Client: Which surface of the target, a putative quinol monooxygenase from Mycobacterium sp., does my nanobody cover?
Target: MAANNEVVLIAEATALPGKHDDLRHAFDILVRQTRAEEGVNAFILHEARDKPGHFMLYEVYRDQSAVEAHFATAHFGAIVKALAEFAEGGVPRLTYYTETGS
Starting binder: QVQLQESGGGLVQAGGSLRLSCAASRSIDSFYMVNWYRQPPGMQRELVATINKAGNTNYADSVKGRFTISRDRARNTVYLQMNSLKPEDTGVYYCNAFGHDDSKGTIEHYWGQGTQVTVSS

In silico complex, binder last:
């Protein structure tokens, strides 16, 4: 297997009561702008089937440098502001994953 | 373990100024973003200001033109200069940092304990 420098992130956030549409709209904008970044291989928004307003982003970056570039963008700054207004806790939960070799 | 310690809160009359400090136990350049939040009495915590690793800043509309976030790399400290304070600015102000934690292999949010700001009319 060739070496793989890709970074996989799972980001989760739950909308505050009454803020589901606002948070979804902010995420839709983030997805469109993030997909224009050269180092982003996947950026896909999901909503939990049994928990309306609970969102998950599946994010794949070319390498760690691409992750840092994403965090420096203006559109990342905008989602930080939107999360503070529309999400429980005001911040997302982010978790790194490593693709298994199976 | 990453520690954030806020200081500089207190009682001030409307129209006055305060400077809050957030001292970090690790280089502030190692965080992707450092933020100030506040929690007014009986309300949810809200974002006040951000500064990212590149030095770009953003502010809540309610504080634009009155508050300034800045950093001092030599002191590992992020500041919030608060001018023209209003009673509505009353609350507990929290420092928050967002970055990679090498010991855990995760991206973490670190929170300070908060500092009280009270603006009297």
């Amino acid at each position: 297997m060739a070496a793989n420098n890709e970074v996989v992130l799972i980001a989760e956030a739950t909308a505050l009561p009454g803020k589901h549409d606002d948070l979804r709209h902010a995420f839709d904008i983030l997805v469109r702008q993030t997909r224009a970044e050269e180092g982003v291989n996947a950026f896909i928004l999901h909503e939990a089937r049994d928990k309306p307003g609970h969102f998950m982003l599946y994010e794949v970056y070319r390498d760690q440098s691409a992750v840092e570039a994403h965090f420096a963008t203006a559109h990342f700054g905008a989602i930080v502001k939107a999360l503070a207004e529309f999400a429980e806790g005001g911040v997302p939960r982010l978790t790194y994953y490593t693709e298994t070799g199976s | 373990q990453v520690q954030l310690q806020e200081s500089g809160g207190g009682l001030v009359q409307a129209g006055g100024s305060l400077r809050l400090s957030c001292a970090a136990s690790r280089s502030i350049d190692s965080f992707y973003m450092v933020n100030w939040y506040r929690q007014p009495p009986g309300m949810q915590r809200e974002l006040v200001a951000t500064i990212n690793k590149a030095g770009n800043t953003n502010y809540a509309d309610s504080v634009k033109g009155r508050f300034t976030i800045s950093r001092d790399r030599a002191r590992n400290t992020v500041y919030l200069q608060m001018n023209s304070l209003k009673p509505e600015d009353t609350g507990v102000y929290y420092c928050n940092a967002f970055g990679h934690d090498d010991s855990k292999g995760t991206i973490e949010h670190y929170w300070g304990q908060g500092t009280q700001v009270t603006v009297s009319s």

Consultant: A largely hydrophobic patch where helices meet strands. All structures and binding effects here are computed estimates, untested by experiment. Numbering is sequential along each chain, without an antibody scheme. Each step makes binder substitutions in the baseline, the best design so far.

Client: Gain, loss or no change from F98R with T106N, both in CDR3?

Consultant: A predicted loss, with no reliable binding pose. The binder's F98 sits against target F71, F76 and L94, while T106 only grazes target Y96. A charge probably suits that greasy patch poorly, though neither substitution is isolated.

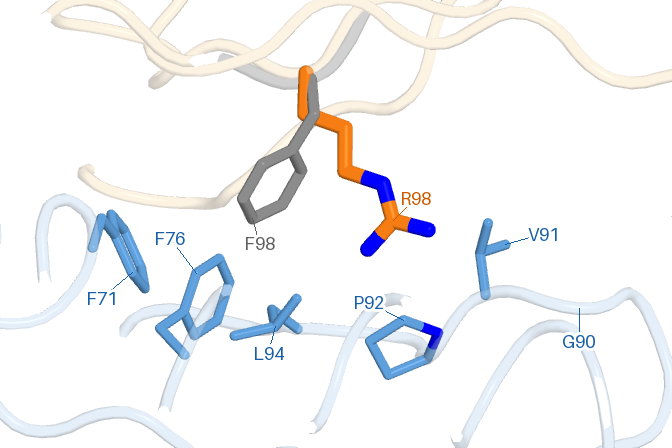
F98R overlaid on the earlier pose near target F71, F76 and L94, with the old side chain gray, the new orange and target residues blue. Only one of the repeated predictions is pictured each time, with dashes for its possible hydrogen bonds; a bond that most other predictions lack is treated as absent in the text.

Client: Do I107V and H109F, also in CDR3, weaken the interaction?

Consultant: No, it is predicted to tighten, and both enter the baseline. Position 107 trades target L9 and F71 for L94, keeping Y96. Position 109 extends from target V91 to P92, nonpolar neighbors that plausibly favor phenylalanine. Either substitution could be responsible.

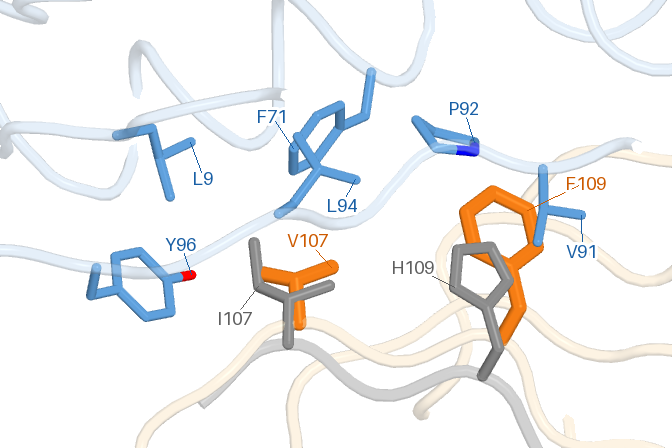
I107V and H109F with target L9, F71, V91, P92, L94 and Y96.

Client: If the binder carried K53T and F98L, would binding get stronger?

Consultant: No, it would be expected to weaken. CDR2 position 53 gives up a faint touch on target E68, and leucine at 98 keeps target F71 and F76 but loses L94. Contacts gained elsewhere apparently don't compensate, and the blame can't be divided.

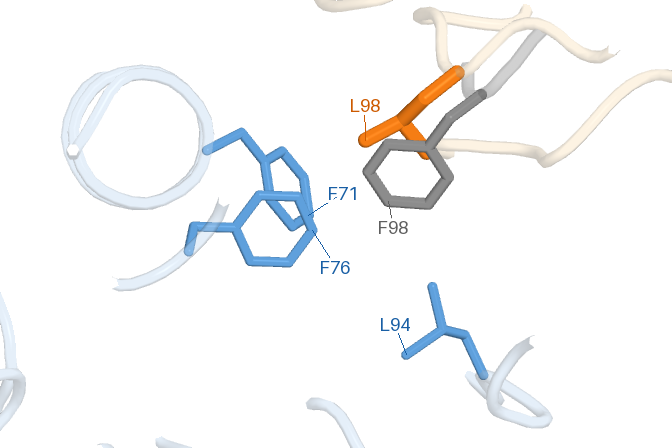
F98L with target F71, F76 and L94.

Client: Gain, loss or no change from F98M?

Consultant: A predicted gain, so it joins the baseline. Methionine also keeps target F71 and F76 without L94, but now the binder's G105 and V107 form backbone hydrogen bonds with target Y96 and L94, and its T106 rests against target T95. The flexible side chain may let CDR3 settle along that strand.

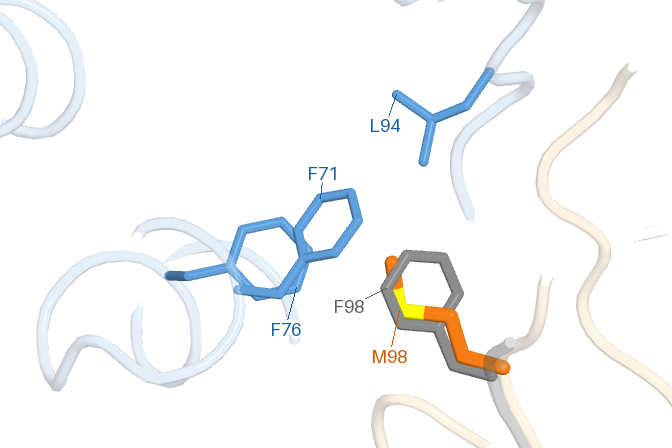
F98M with target F71, F76 and L94.

Client: Do N58Q, in CDR2, and F109L weaken the interaction?

Consultant: Yes, severely in the prediction. Position 58 newly reaches target G77, but leucine at 109 holds only target V91, losing P92. CDR3's backbone bonds to the strand also vanish, which may be the larger cost.

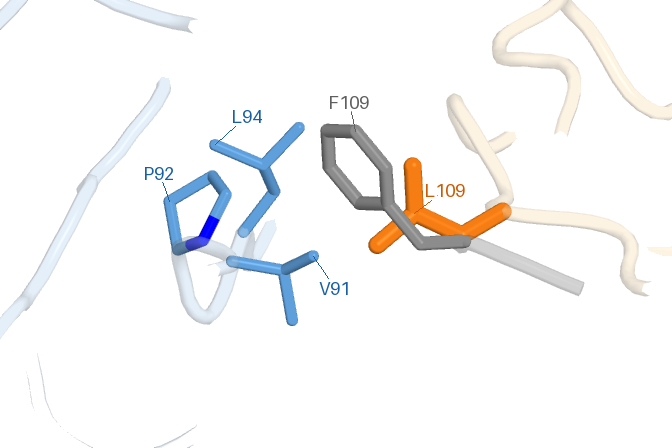
F109L with target V91, P92 and L94.

Client: With N52F and Y59P in CDR2, would binding get stronger?

Consultant: No, modeled binding weakens. Position 52 swaps a glancing contact with target A72 for one with G77, and 59 has no lasting target contact either way. Proline might strain the binder's backbone, but the contacts don't explain the loss.

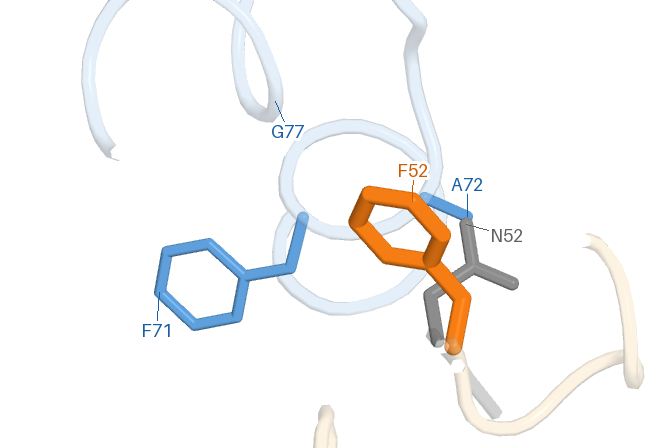
N52F with target F71, A72 and G77.

Client: Gain, loss or no change from H100D, in CDR3?

Consultant: A large predicted gain, carried into the baseline. Histidine simply lies against target Y96, whereas aspartate keeps that contact and adds a hydrogen bond. A carboxylate is a good acceptor for a tyrosine hydroxyl, which probably explains the benefit.

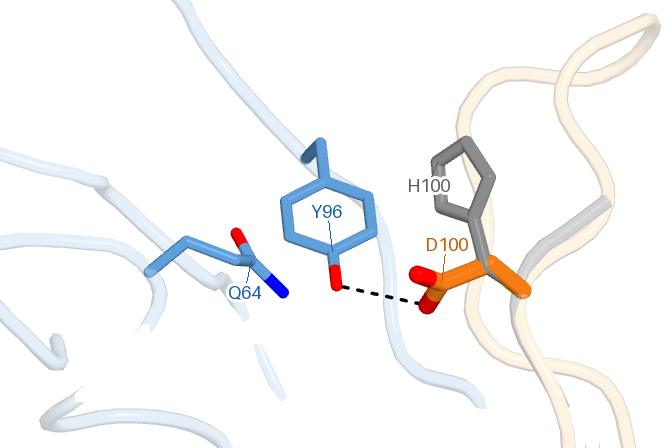
H100D with target Q64 and Y96.

Client: Does G105R, in the same loop, weaken the interaction?

Consultant: No, the computed interaction is essentially unaffected, and the baseline keeps glycine. Both residues bond to target Y96 through the backbone, so the side chain seems to matter little.

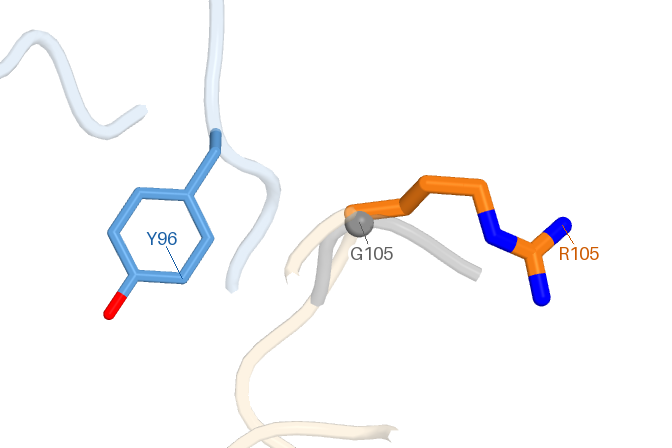
G105R beside target Y96.

Client: If the binder carried Y32G, in CDR1, would binding get stronger?

Consultant: No, it is predicted to weaken sharply, leaving no dependable pose. The tyrosine hydrogen-bonds to target Q64 and leans on E68 and F71. Glycine has no side chain for either job, so an anchor is probably gone.

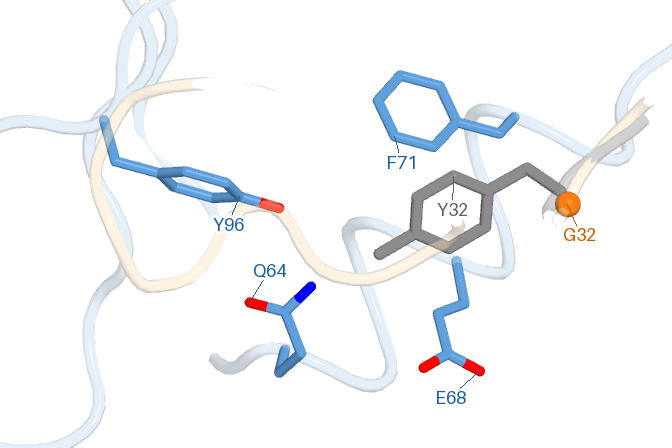
Y32G overlaid on the earlier pose near target Q64, E68, F71 and Y96.

Client: Gain, loss or no change from Y32L?

Consultant: A large predicted loss. Leucine retains target F71 but loses Q64 and E68, and the binder's V107 slips off F71, which it touches in the current baseline. Hydrophobic bulk alone seems insufficient at this partly polar site.

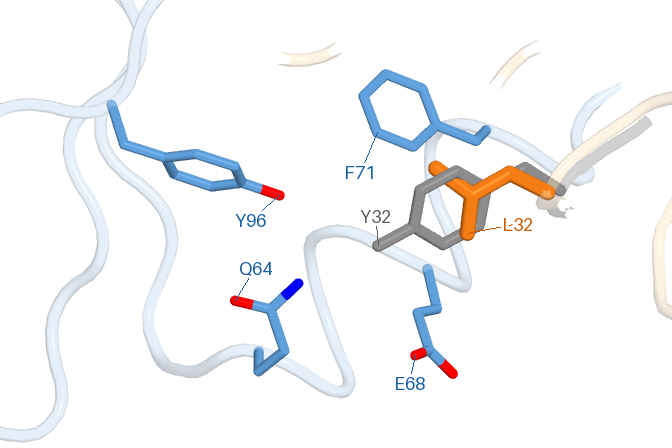
Y32L with target Q64, E68, F71 and Y96.

Client: Does F109L on its own weaken the interaction?

Consultant: Yes, greatly, by prediction. Leucine again keeps target V91 without P92, and the binder's V107 loses target F71, although its Y32 gains a hydrogen bond to target Y96. Aromatic rings stack well against proline, which may be phenylalanine's advantage.

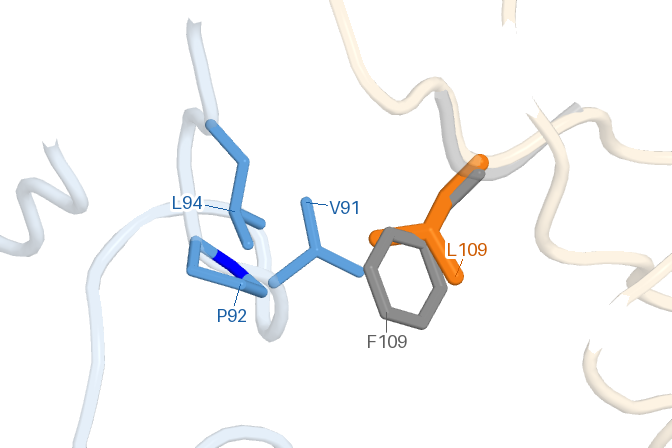
F109L with target V91, P92 and L94.

Client: With D100Y and G105V, would binding get stronger?

Consultant: No, it would be expected to weaken drastically. Tyrosine at 100 still touches target Y96 but loses the hydrogen bond, and valine at 105 merely brushes target T95 and Y96, its backbone bond gone. Loosening around Y96 is the likely cause.

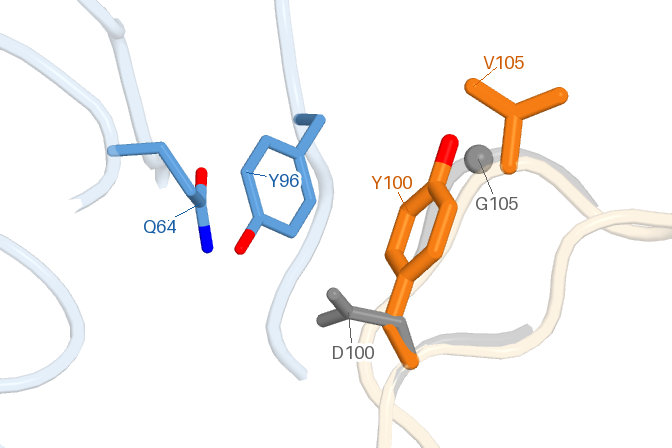
D100Y and G105V with target Q64 and Y96.

Client: Gain, loss or no change from G105L?

Consultant: No real change is predicted, so glycine stays. Like arginine, leucine preserves the backbone bond to target Y96. A new hydrogen bond from the binder's framework Q44 to the backbone of target E85 brings no evident benefit.

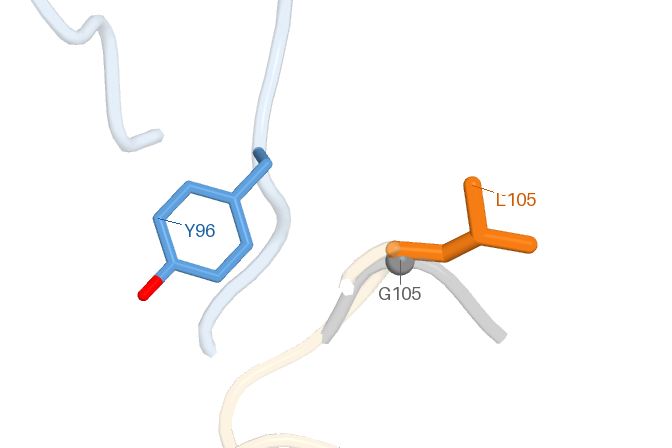
G105L beside target Y96.

Client: Do D100P and F109W weaken the interaction?

Consultant: Yes, the predicted weakening is large. Tryptophan keeps target V91 and P92, adds V80 and hydrogen-bonds to the P92 backbone, but proline at 100 loses hold of target Y96. That loss may outweigh the additions, though tryptophan isn't judged separately.

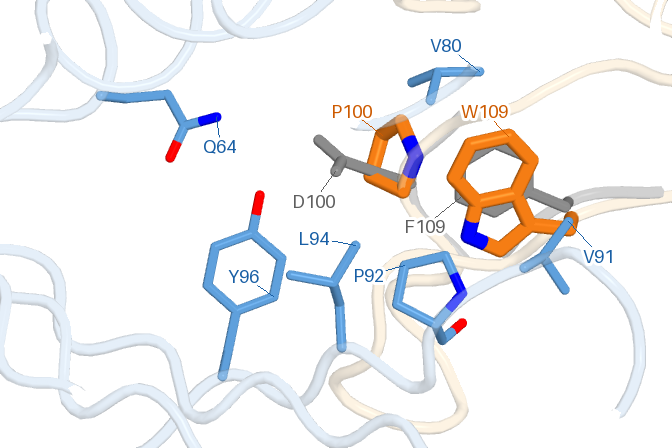
D100P and F109W with target Q64, V80, V91, P92, L94 and Y96.

Client: If the binder carried only D100Y, would binding get stronger?

Consultant: No, modeled binding falls steeply. Position 100 touches target Y96 without bonding to it, and the damage spreads: the binder's Y32 loses its bond to target Q64, G105 its bond to Y96, and V107 its contact with F71. Aspartate seems to steady the surrounding interface, and the earlier pairing's loss needn't involve G105V.

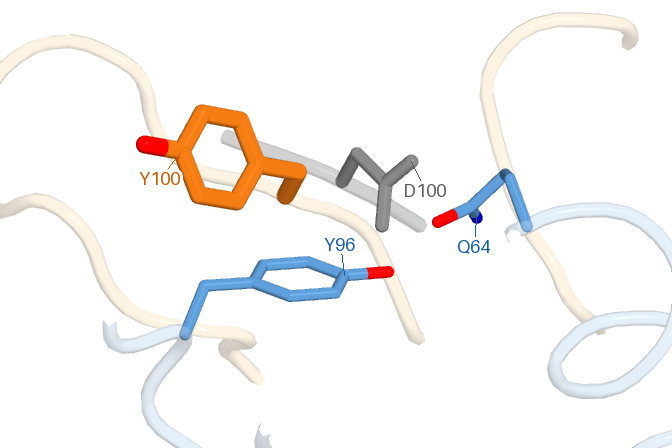
D100Y with target Q64 and Y96.

Client: Gain, loss or no change from Y32W with F109V?

Consultant: A large predicted loss, in a different pose. Position 32 leaves target Q64, E68 and F71 for G77, V80 and K81, while 109 leaves target V91 and P92 for F71. Enlarging one anchor while shrinking another probably spoils the fit, though their shares are unknown.

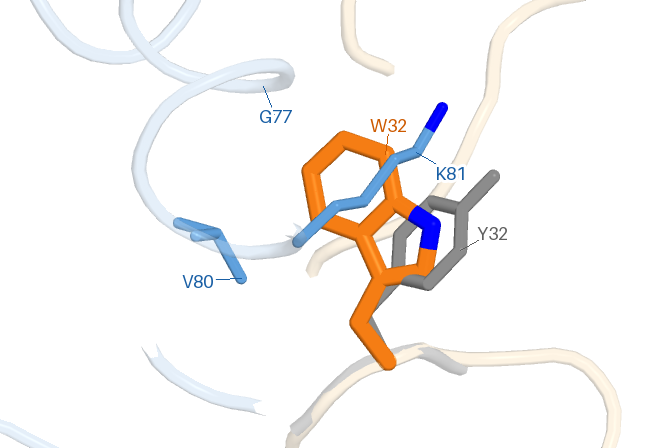
Y32W near target G77, V80 and K81, with the old binder overlaid on the new pose.

Client: Does V107W weaken the interaction?

Consultant: Yes, heavily in the model, and the binder repositions. Valine nestles among target F71, L94 and Y96 and bonds to the L94 backbone. Tryptophan instead bonds to the F71 backbone and lies against target A72, F76, G77 and V80, suggesting it is too big for valine's niche.

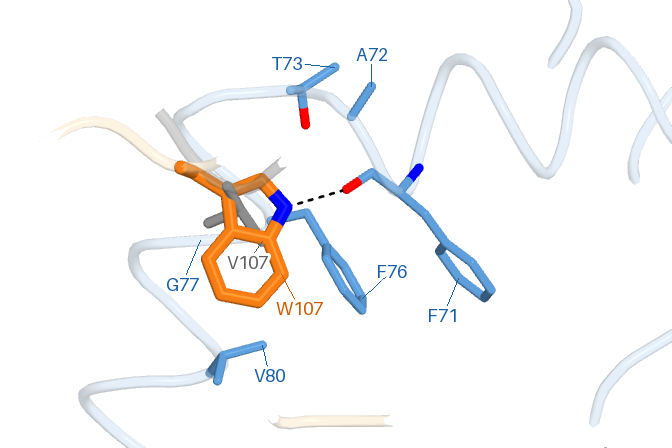
V107W near target F71, A72, F76, G77 and V80, with the old binder overlaid on the new pose.

Client: If the binder carried V107G, would binding get stronger?

Consultant: No, it would be expected to weaken greatly, with no trustworthy pose. Glycine could still make the backbone bond to target L94, but it can't fill the space beside F71 and Y96 and may leave the loop too floppy.

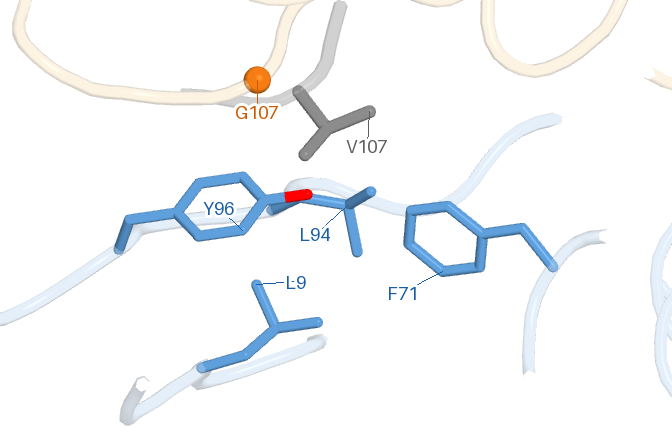
V107G with target L9, F71, L94 and Y96.

Client: Which design comes out best?

Consultant: The one carrying F98M, H100D, I107V and H109F, predicted to bind far better than the start, with a confidently modeled interface.
Final binder: QVQLQESGGGLVQAGGSLRLSCAASRSIDSFYMVNWYRQPPGMQRELVATINKAGNTNYADSVKGRFTISRDRARNTVYLQMNSLKPEDTGVYYCNAMGDDDSKGTVEFYWGQGTQVTVSS

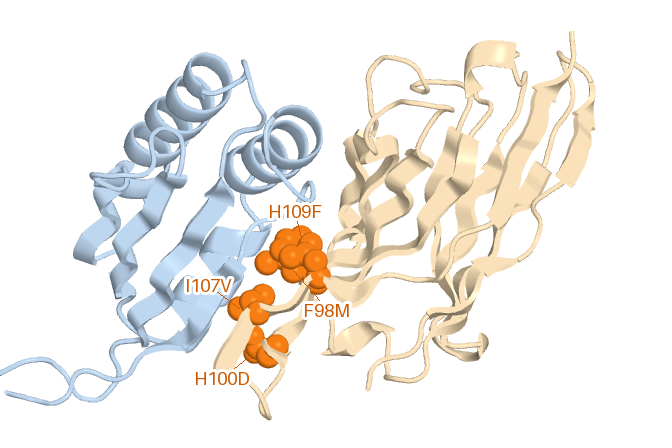
The final complex, target pale blue and binder pale orange, with side chains that differ from the start as orange spheres.

Client: So what does this target want from a binder?

Consultant: The predictions favor a CDR3 lying along the target's L94 to Y96 strand, held by backbone hydrogen bonds from binder positions 105 and 107. They favor flexible, nonpolar methionine at 98 against target F71 and F76, aspartate at 100 bonding to Y96, a compact hydrophobe such as valine at 107, and phenylalanine at 109 over V91 and P92. In CDR1, tyrosine at 32 suits the mixed surface of target Q64, E68 and F71. Binder M33 and framework Y37, Q44 and L47 add helix contacts, though no step varies them.

Position 105 tolerates arginine or leucine without benefit. The predictions argue against shrinking 32, 107 or 109, putting tryptophan at 107, giving up aspartate's hydrogen bond at 100 and, less certainly, burying a charge at 98.